The target is the CprB tetracyclin repressor-like C-terminal domain-containing protein from Leucobacter sp. wl10.

Target sequence: MIVITQSVLVSAAKEFSERGYGGADMRKVFGGDHDPARVEEQRHEVANAIMDSEGTAMREAQRQAVAAADSALDRLERVFAAVGRLMADEPVVRAGMRLAAEARHEFPDRVIDPYGTWHAFLLQTLEQARDEGVLRDDFDTRSVAWALVAVGYGAKDLAAYTGDWSMLPESLSRSLGYVLDGIRA

Starting nanobody binder, numbered sequentially along the chain: DVQLVESGGGSVQAGGSLRLSCAASGRTSSLYVMAWFRQAPGKEREFVVAIRPFSGYTSYADSVKGRFTISVDNAKDTVYLQMNSLKPEDTAVYYCAAGTTSHRKSGRINYWGLGTQVTVSS

Predicted complex (target, then binder):
């Protein structure tokens, strides 16, 4: 059993965020252990810890956003804002999201499908907004939910490409707003 | 903390149906996943199905796909397992499970119910 301190978690998160699961250098994270079998065990265990930490942070932020929301569209806006702030502020969240999206096959004992999870949430929320009478009735909610997944991951990828995470909360909220303006009644 | 109470178990003939319920109480807002596991006599507890209550996303073991359906009523913090086209090999104690992470391996699950017996006769 390897010891995973906060310092190790953050160091590994930086490596996974920048280089992905297979590319991360565990020697930079744990130091002088060169045994290949030990290195792969370390990689897998610290990735699990990162995903646990990301899931906890994400769930809490989403729960708070939902509790504060007055309507389905307000909920969507608050969730996008909360997720954007988490990604901008928390390297562990960024790493956990990248691991779930790119390396999920390395973790068959986890329930991981980030695109499916986000699509299910977005579809459910848009259908509730339609039931509330605030959306047009001439579009396919499943297709708009798909587009919002693409927008969210696209904004994250652009932030990663430029290295400018500070603008991500504003970029996500603005992009959501453009889509919502197109579907409001 | 979180308490999980199963109901709906019983005996049916092969091809029949049963519906299990699991009511969660306590600090349910911390739950990331709810799941059903099962354990046949002499075997290890195995994953059957999970649902992520926040999004409604579901994941099924291959052996039950197309026959079992999980759903959630978030207002009641209750999950349901509709089991159709039951086979004798589905005979087991069915356990409701809940976790604070996305892990589905039994050793990583945080909360367990006491189980409900399902028996499927030939």
């Amino acid at each position: 059993m390897i010891v995973i301190t906060q310092s190790v978690l953050v160091s590994a998160a930086k490596e996974f965020s920048e280089r992905g699961y297979g590319g991360a250098d565990m020697r930079k994270v744990f130091g002088g252990d060169h045994d290949p079998a030990r290195v792969e065990e370390q990689r897998h265990e610290v990735a699990n810890a990162i995903m646990d930490s990301e899931g906890t942070a994400m769930r809490e932020a989403q729960r708070q956003a939902v509790a504060a929301a007055d309507s389905a569209l307000d909920r969507l806006e608050r969730v996008f804002a909360a997720v954007g702030r988490l990604m901008a502020d928390e390297p562990v969240v960024r790493a956990g999201m990248r691991l779930a999206a790119e390396a999920r096959h390395e973790f068959p004992d986890r329930v991981i499908d980030p695109y499916g999870t986000w699509h299910a949430f977005l579809l459910q929320t848009l259908e509730q907004a339609r039931d509330e009478g605030v959306l047009r009735d001439d579009f396919d909610t499943r297709s708009v939910a798909w587009a919002l997944v693409a927008v969210g991951y696209g904004a994250k990828d652009l932030a990663a490409y430029t290295g400018d995470w500070s603008m991500l909360p504003e970029s996500l909220s603005r992009s959501l707003g453009y889509v919502l303006d197109g579907i409001r009644a | 903390d979180v308490q999980l109470v199963e109901s709906g178990g019983g005996s049916v003939q092969a091809g029949g149906s049963l519906r299990l319920s699991c009511a969660a109480s306590g600090r349910t807002s911390s739950l990331y996943v709810m799941a059903w596991f099962r354990q046949a006599p002499g075997k290890e507890r195995e994953f059957v199905v999970a649902i992520r209550p926040f999004s409604g996303y579901t994941s099924y073991a291959d052996s039950v796909k197309g026959r079992f359906t999980i759903s959630v009523d978030n207002a009641k913090d209750t999950v349901y397992l509709q089991m159709n086209s039951l086979k004798p090999e589905d005979t087991a104690v069915y356990y409701c499970a809940a976790g604070t992470t996305s892990h589905r391996k039994s050793g990583r699950i945080n909360y367990w119910g006491l189980g409900t017996q399902v028996t499927v006769s030939s």

All structures and binding effects described here are computed predictions, not experimental measurements.

The first design puts tyrosine in place of His103 in the binder's CDR3 loop. Predicted binding is far worse than that of the starting nanobody, which remains the incumbent, or best design so far. The histidine hydrogen-bonds to target Asp52 and Arg110 and rests against the arginine. A larger ring may not fit this arrangement, but the variant has no reliable binding pose to confirm it.

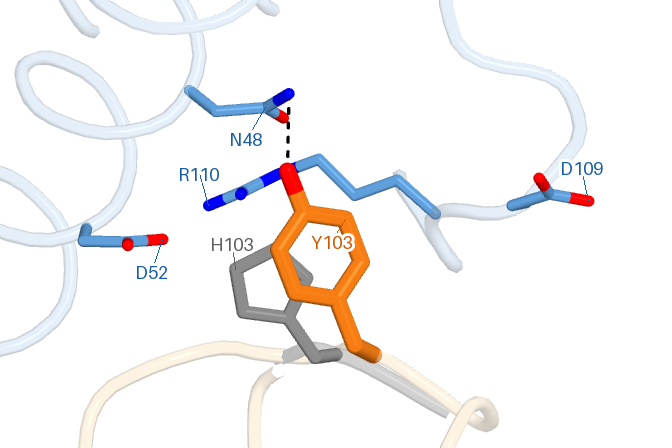
Tyrosine (orange) in place of binder His103 (gray), with target Asn48, Asp52, Asp109 and Arg110 in blue. In every panel, a dashed line is a polar contact in that particular model; a bond that most other predictions lack is treated as absent in the text.

The next design has glycine in place of Ser55 in CDR2 and isoleucine in place of Lys105 in CDR3. It is predicted to lose much of its affinity. The serine touches target Thr117 and Phe121, while the lysine forms a salt bridge with target Asp109. The mutations remove both a packing side chain and a complementary charge, so either could be responsible, and the variant cannot be placed with confidence.

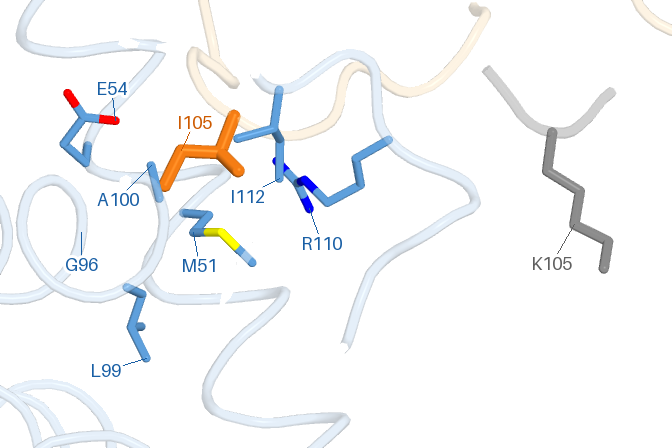
Isoleucine in place of binder Lys105, overlaid on the earlier pose, with target residues including Met51, Glu54, Arg110 and Ile112.

With valine in place of Phe54 in CDR2, the binder is expected to bind far less tightly than the incumbent. The phenylalanine lies against Gln62, Val66 and Phe121 on the target's helices. Valine is also hydrophobic but probably too short to span them, and no dependable pose emerges.

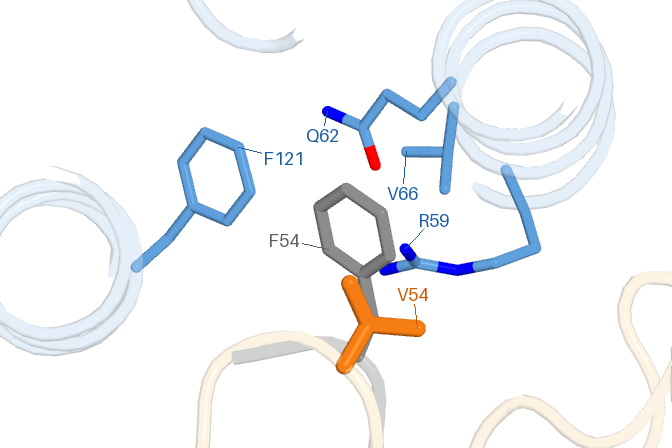
Valine in place of binder Phe54, overlaid on the earlier pose, with target Arg59, Gln62, Val66 and Phe121.

The computed outcome of asparagine in place of Ser102 in CDR3 is a gain in binding. The serine hydrogen-bonds to target Arg110 and pairs backbone to backbone with target Val111. Asparagine keeps these bonds, packs against both residues and adds a hydrogen bond to the Val111 backbone. Its longer amide side chain seems to suit this target loop, although binder Tyr32 loses touch with target Gly55, and binder Tyr57 with target Val111. This design becomes the incumbent.

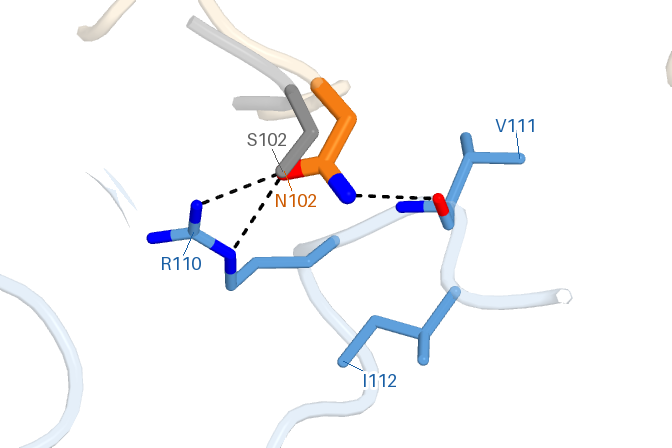
Asparagine in place of binder Ser102, with target Arg110, Val111 and Ile112.

With leucine in place of Tyr57 in CDR2, modelled binding is much worse than the incumbent's. The tyrosine hydrogen-bonds to target Asp113 and lies across Asp113, Gly116 and Thr117, where a loop meets a helix. Branched leucine may cover this surface less well than a flat ring, though its own contacts are uncertain.

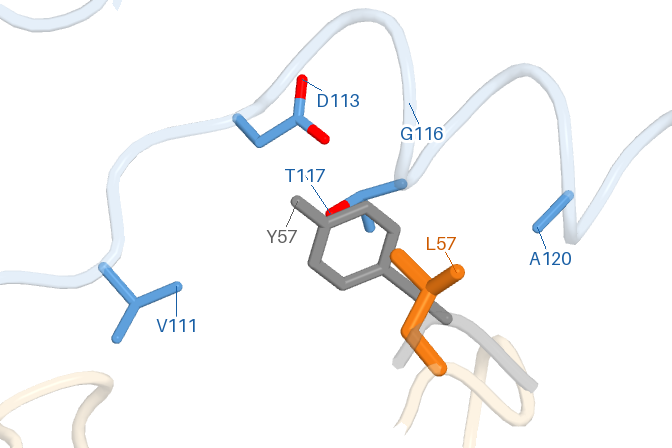
Leucine in place of binder Tyr57, with target Val111, Asp113, Gly116, Thr117 and Ala120.

A design with tryptophan in place of Ser30 in CDR1 is predicted to lose a great deal of affinity. The serine has no persistent contact with the target, and the variant finds no convincing pose, so the contacts do not explain the loss. The bulky indole may simply lack room.

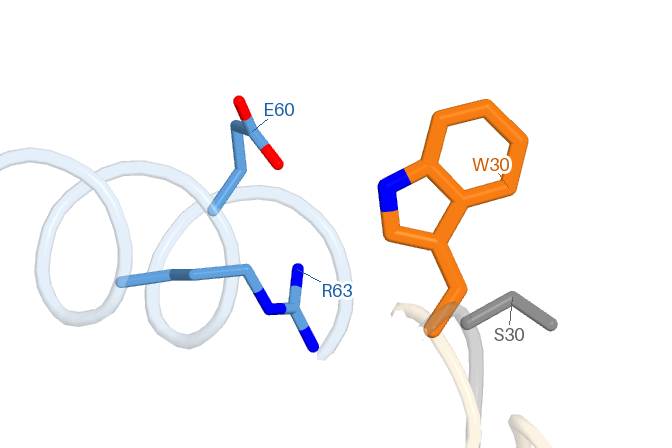
Tryptophan in place of binder Ser30, overlaid on the earlier pose, with target Glu60 and Arg63.

With phenylalanine in place of Tyr57, the binder is expected to bind much less tightly than the incumbent. The ring remains, but the hydroxyl that can bond to target Asp113 is gone. This suggests that the incumbent relies on that bond, although the variant's placement is too uncertain to show what follows from its removal.

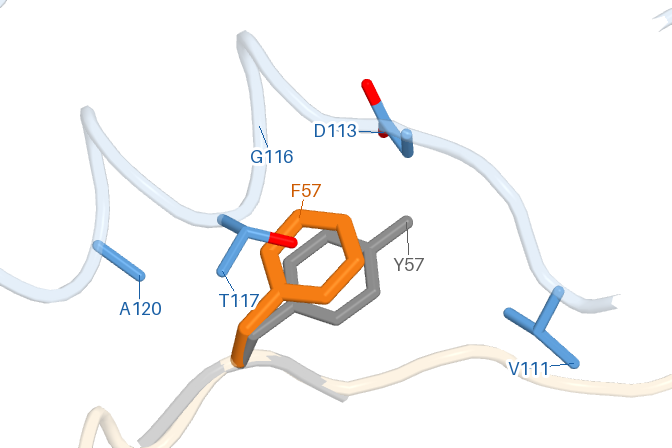
Phenylalanine in place of binder Tyr57, overlaid on the earlier pose, with target residues including Asp113, Gly116 and Thr117.

The next design combines tyrosine in place of Arg52 in CDR2 with tyrosine in place of His103 in CDR3. The predicted outcome is a gain in binding. Like the arginine, binder Tyr52 hydrogen-bonds to the backbone of target Val111, but it trades a hydrogen bond to target Thr117 for packing against both residues. Binder Tyr103 keeps the contacts with target Arg110, bonds to target Asn48 instead of Asp52, and leans on target Asp109. Binder Arg104 also comes to rest against target Arg110.

Since Tyr103 alone fares badly in the starting nanobody, its effect appears to depend on binder Tyr52, Asn102 or both. Neither new mutation can be credited separately, and both join Asn102 in the incumbent.

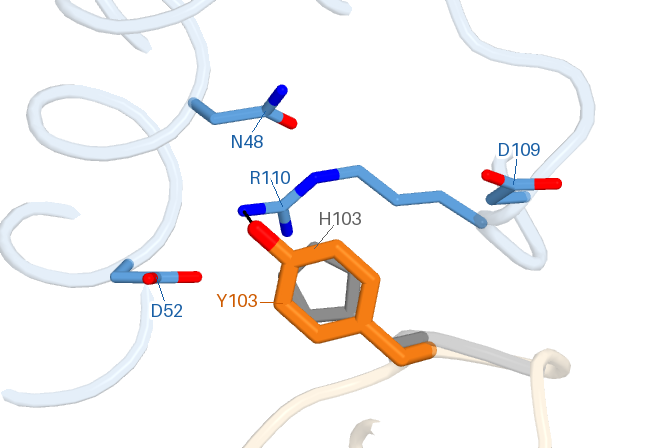
Tyrosine in place of binder His103, with target Asn48, Asp52, Asp109 and Arg110.

Phenylalanine in place of binder Tyr57 is now tried in this background. Predicted binding is on par with that of the incumbent, which keeps its tyrosine. The ring still covers target Asp113, Gly116 and Thr117, without the hydrogen bond to Asp113. The two added tyrosines may steady the interface enough to make that bond dispensable, so the cost of a mutation can change with its surroundings.

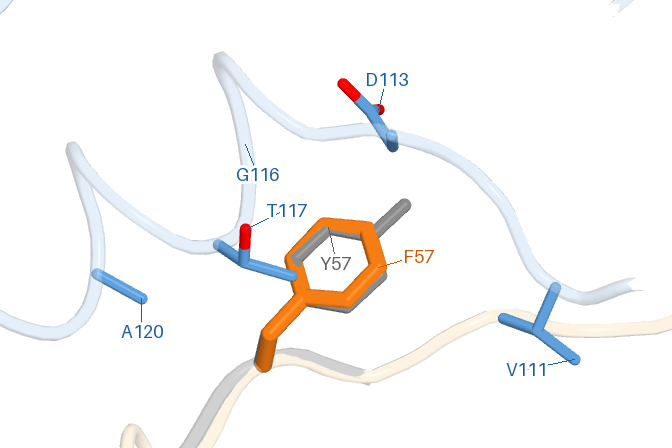
Phenylalanine in place of binder Tyr57, with target Val111, Asp113, Gly116, Thr117 and Ala120.

A design with phenylalanine in place of Arg108 in CDR3 is predicted to lose affinity sharply. Neither side chain makes lasting contact with the target. Elsewhere, however, binder Tyr52 loses its bond to the target Val111 backbone and its packing against Thr117, and binder Arg104 parts from target Arg110. The effect seems indirect, perhaps through a change in the shape of CDR3.

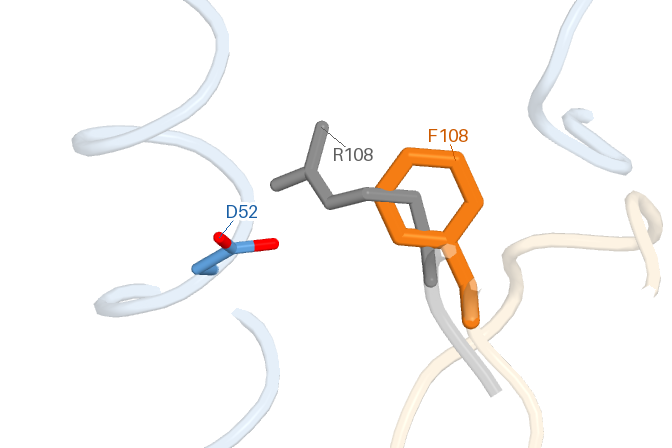
Phenylalanine in place of binder Arg108, with target Asp52.

With tryptophan in place of Arg104 in CDR3, the binder is expected to bind less tightly than the incumbent. Tryptophan retains the backbone bond to target Asp109 and the contact with Val111, but no longer packs against Asp109 or Arg110. Its bulk may disturb its neighbours: binder Asn102 loses its extra bond to the target Val111 backbone, and binder Tyr103 its bonds to target Asn48 and Arg110. A new salt bridge between binder Arg108 and target Asp52 apparently does not compensate.

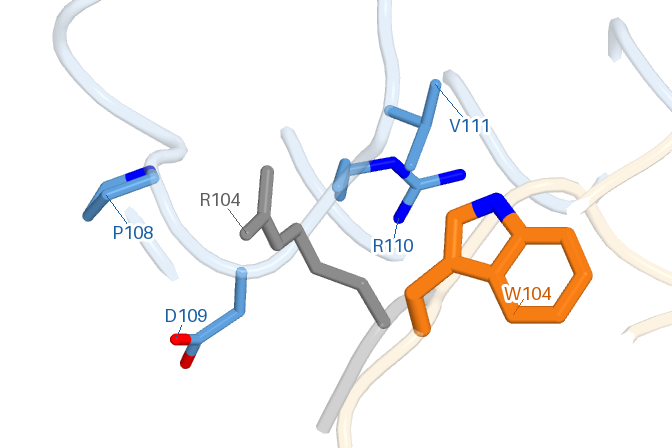
Tryptophan in place of binder Arg104, with target Pro108, Asp109, Arg110 and Val111.

Isoleucine in place of Ser55 comes together with glutamate in place of Tyr57, both in CDR2. The computed outcome is a large loss of binding. In the incumbent, the serine sits against target Ala120 and Phe121, where isoleucine may be crowded. Glutamate removes the ring and could bring a negative charge near target Asp113. No trustworthy pose results, and the two effects cannot be separated.

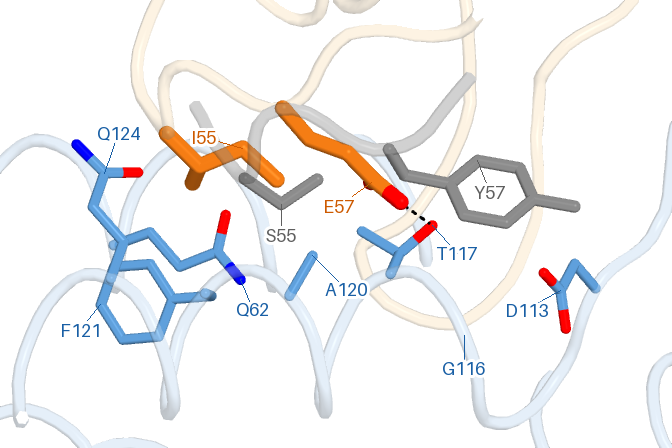
Isoleucine in place of binder Ser55 and glutamate in place of Tyr57, with target residues including Asp113, Thr117, Ala120 and Phe121.

With methionine in place of binder Arg104, predicted binding is better than the incumbent's. Like tryptophan, methionine keeps the backbone bond to target Asp109 and packs only against Val111. Here, though, binder Asn102 retains its bonds and binder Tyr103 still reaches target Asn48, giving up only its hydrogen bond to Arg110. No new contact explains the gain, but a slender, flexible, nonpolar chain plausibly suits the valine. Met104 is carried forward.

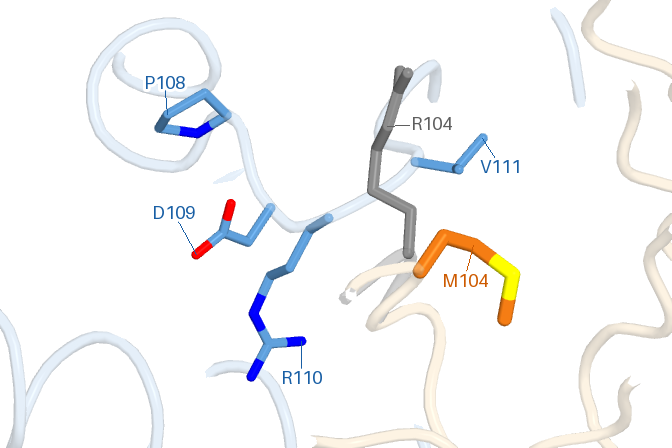
Methionine in place of binder Arg104, with target Pro108, Asp109, Arg110 and Val111.

A design with glutamine in place of binder Tyr57 is predicted to lose much of its affinity. Glutamine hydrogen-bonds to target Thr117 and touches Ala120, abandoning Asp113 and Gly116. Binder Tyr52 loses its hold on the target Val111 backbone and Thr117, while binder Phe54 exchanges target Val66 for Trp118. Binder Ser29 and Ser55 gain contacts with target Arg63 and Thr117, respectively. Without the ring, CDR2 seems to settle into a less favorable position.

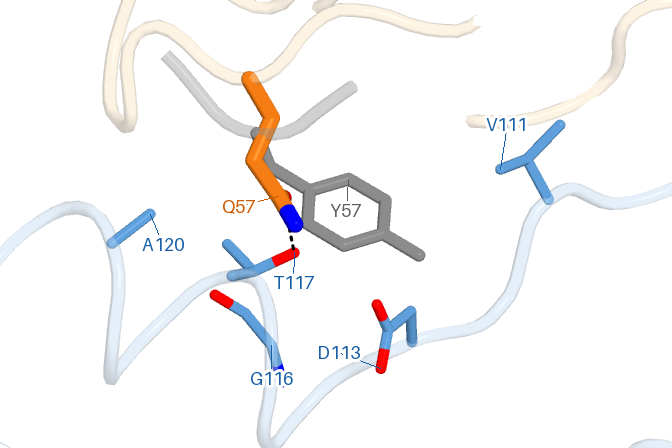
Glutamine in place of binder Tyr57, with target Val111, Asp113, Gly116, Thr117 and Ala120.

With glutamate in place of Asn102, the binder is expected to bind far less tightly than the incumbent. Glutamate forms salt bridges with target Arg59 and Arg110 and keeps the backbone pairing with Val111. It loses asparagine's packing against Arg110 and its extra bond to the Val111 backbone. Unlike an amide, a carboxylate cannot donate a hydrogen bond, and that close fit appears to matter more here than charge pairing.

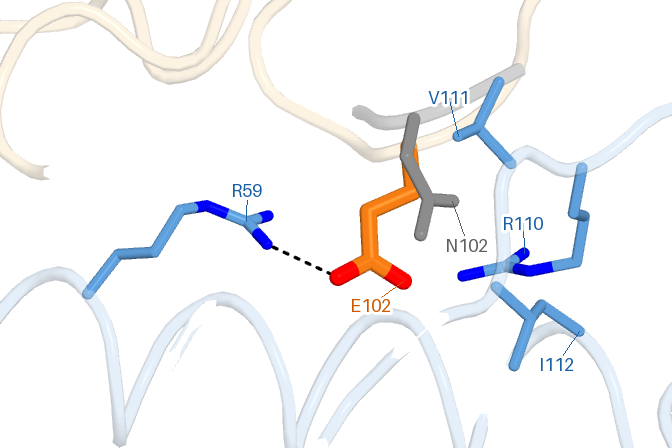
Glutamate in place of binder Asn102, with target Arg59, Arg110, Val111 and Ile112.

The next design has asparagine in place of Gly99 and proline in place of Ser106, both in CDR3. The modelled outcome is no real change in binding. Neither position engages the target consistently before or after mutation, and the incumbent stays.

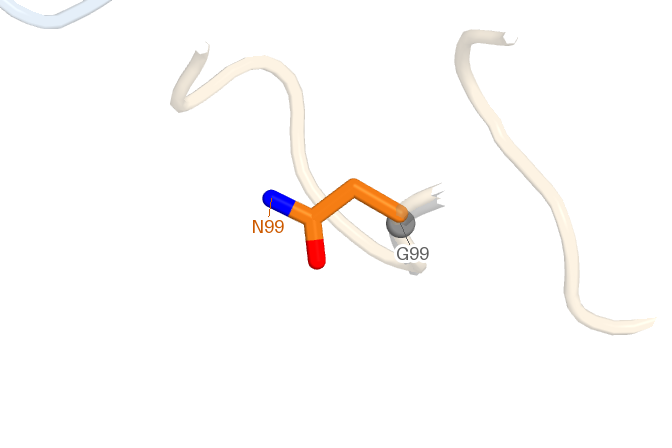
Asparagine in place of binder Gly99, with no target residue close enough to draw.

With proline in place of Ser106 and leucine in place of Asn110, again in CDR3, predicted binding matches the incumbent's. Old and new residues alike lack stable contact with the target, which may explain the tolerance. Neither mutation is kept.

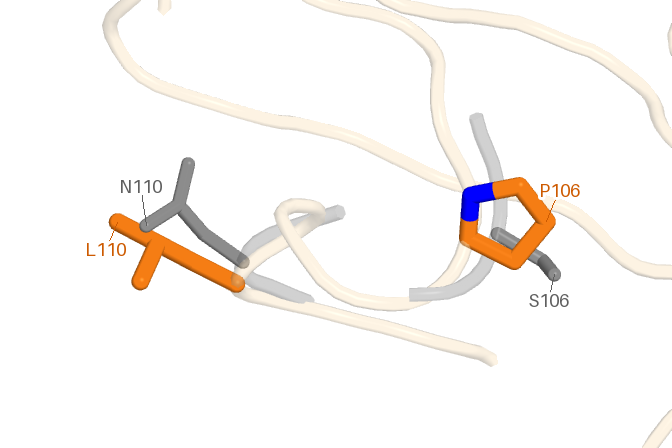
Proline in place of binder Ser106 and leucine in place of Asn110, with no target residue close enough to draw.

The best design overall carries Tyr52, Asn102, Tyr103 and Met104. It is predicted to bind far better than the starting nanobody, with moderate confidence in the modelled interface.

Final sequence: DVQLVESGGGSVQAGGSLRLSCAASGRTSSLYVMAWFRQAPGKEREFVVAIYPFSGYTSYADSVKGRFTISVDNAKDTVYLQMNSLKPEDTAVYYCAAGTTNYMKSGRINYWGLGTQVTVSS

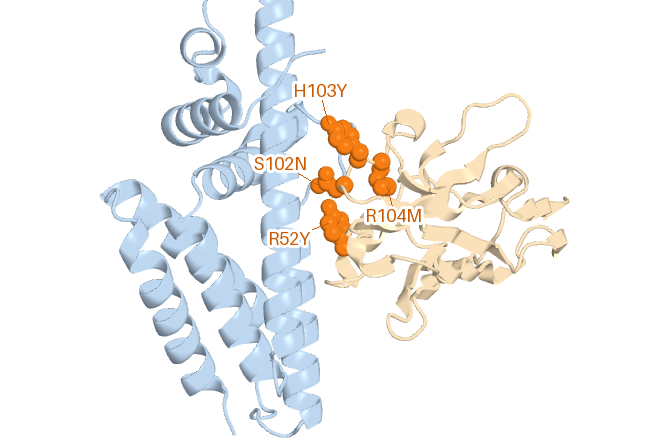
The final complex, with the target pale blue, the binder pale orange and the side chains that differ from the start as orange spheres.

Against this target, the predictions favor a CDR3 that pairs its backbone with the target loop from Asp109 to Val111. They prefer a short amide at binder position 102 and a flexible nonpolar chain at 104. Tyrosine at 103 reaches target Asn48 and Arg110, but is supported only alongside binder Tyr52 and Asn102. Binder Lys105 supplies a positive charge opposite target Asp109, though it is never tested alone.

In CDR2, the predictions favor aromatic rings: Tyr52 beside target Val111 and Thr117, Phe54 against target Gln62, Val66 and Phe121, and Tyr57 over target Asp113, Gly116 and Thr117. Phenylalanine serves at 57 only once Tyr52 and Tyr103 are present, and the small Ser55 is a cautious choice to retain. The predictions argue against nonaromatic residues at binder positions 54 and 57, glutamate at 102, tryptophan at 104, and large rings at 30 and 108, even though the original residues at those two positions have no regular contact with the target.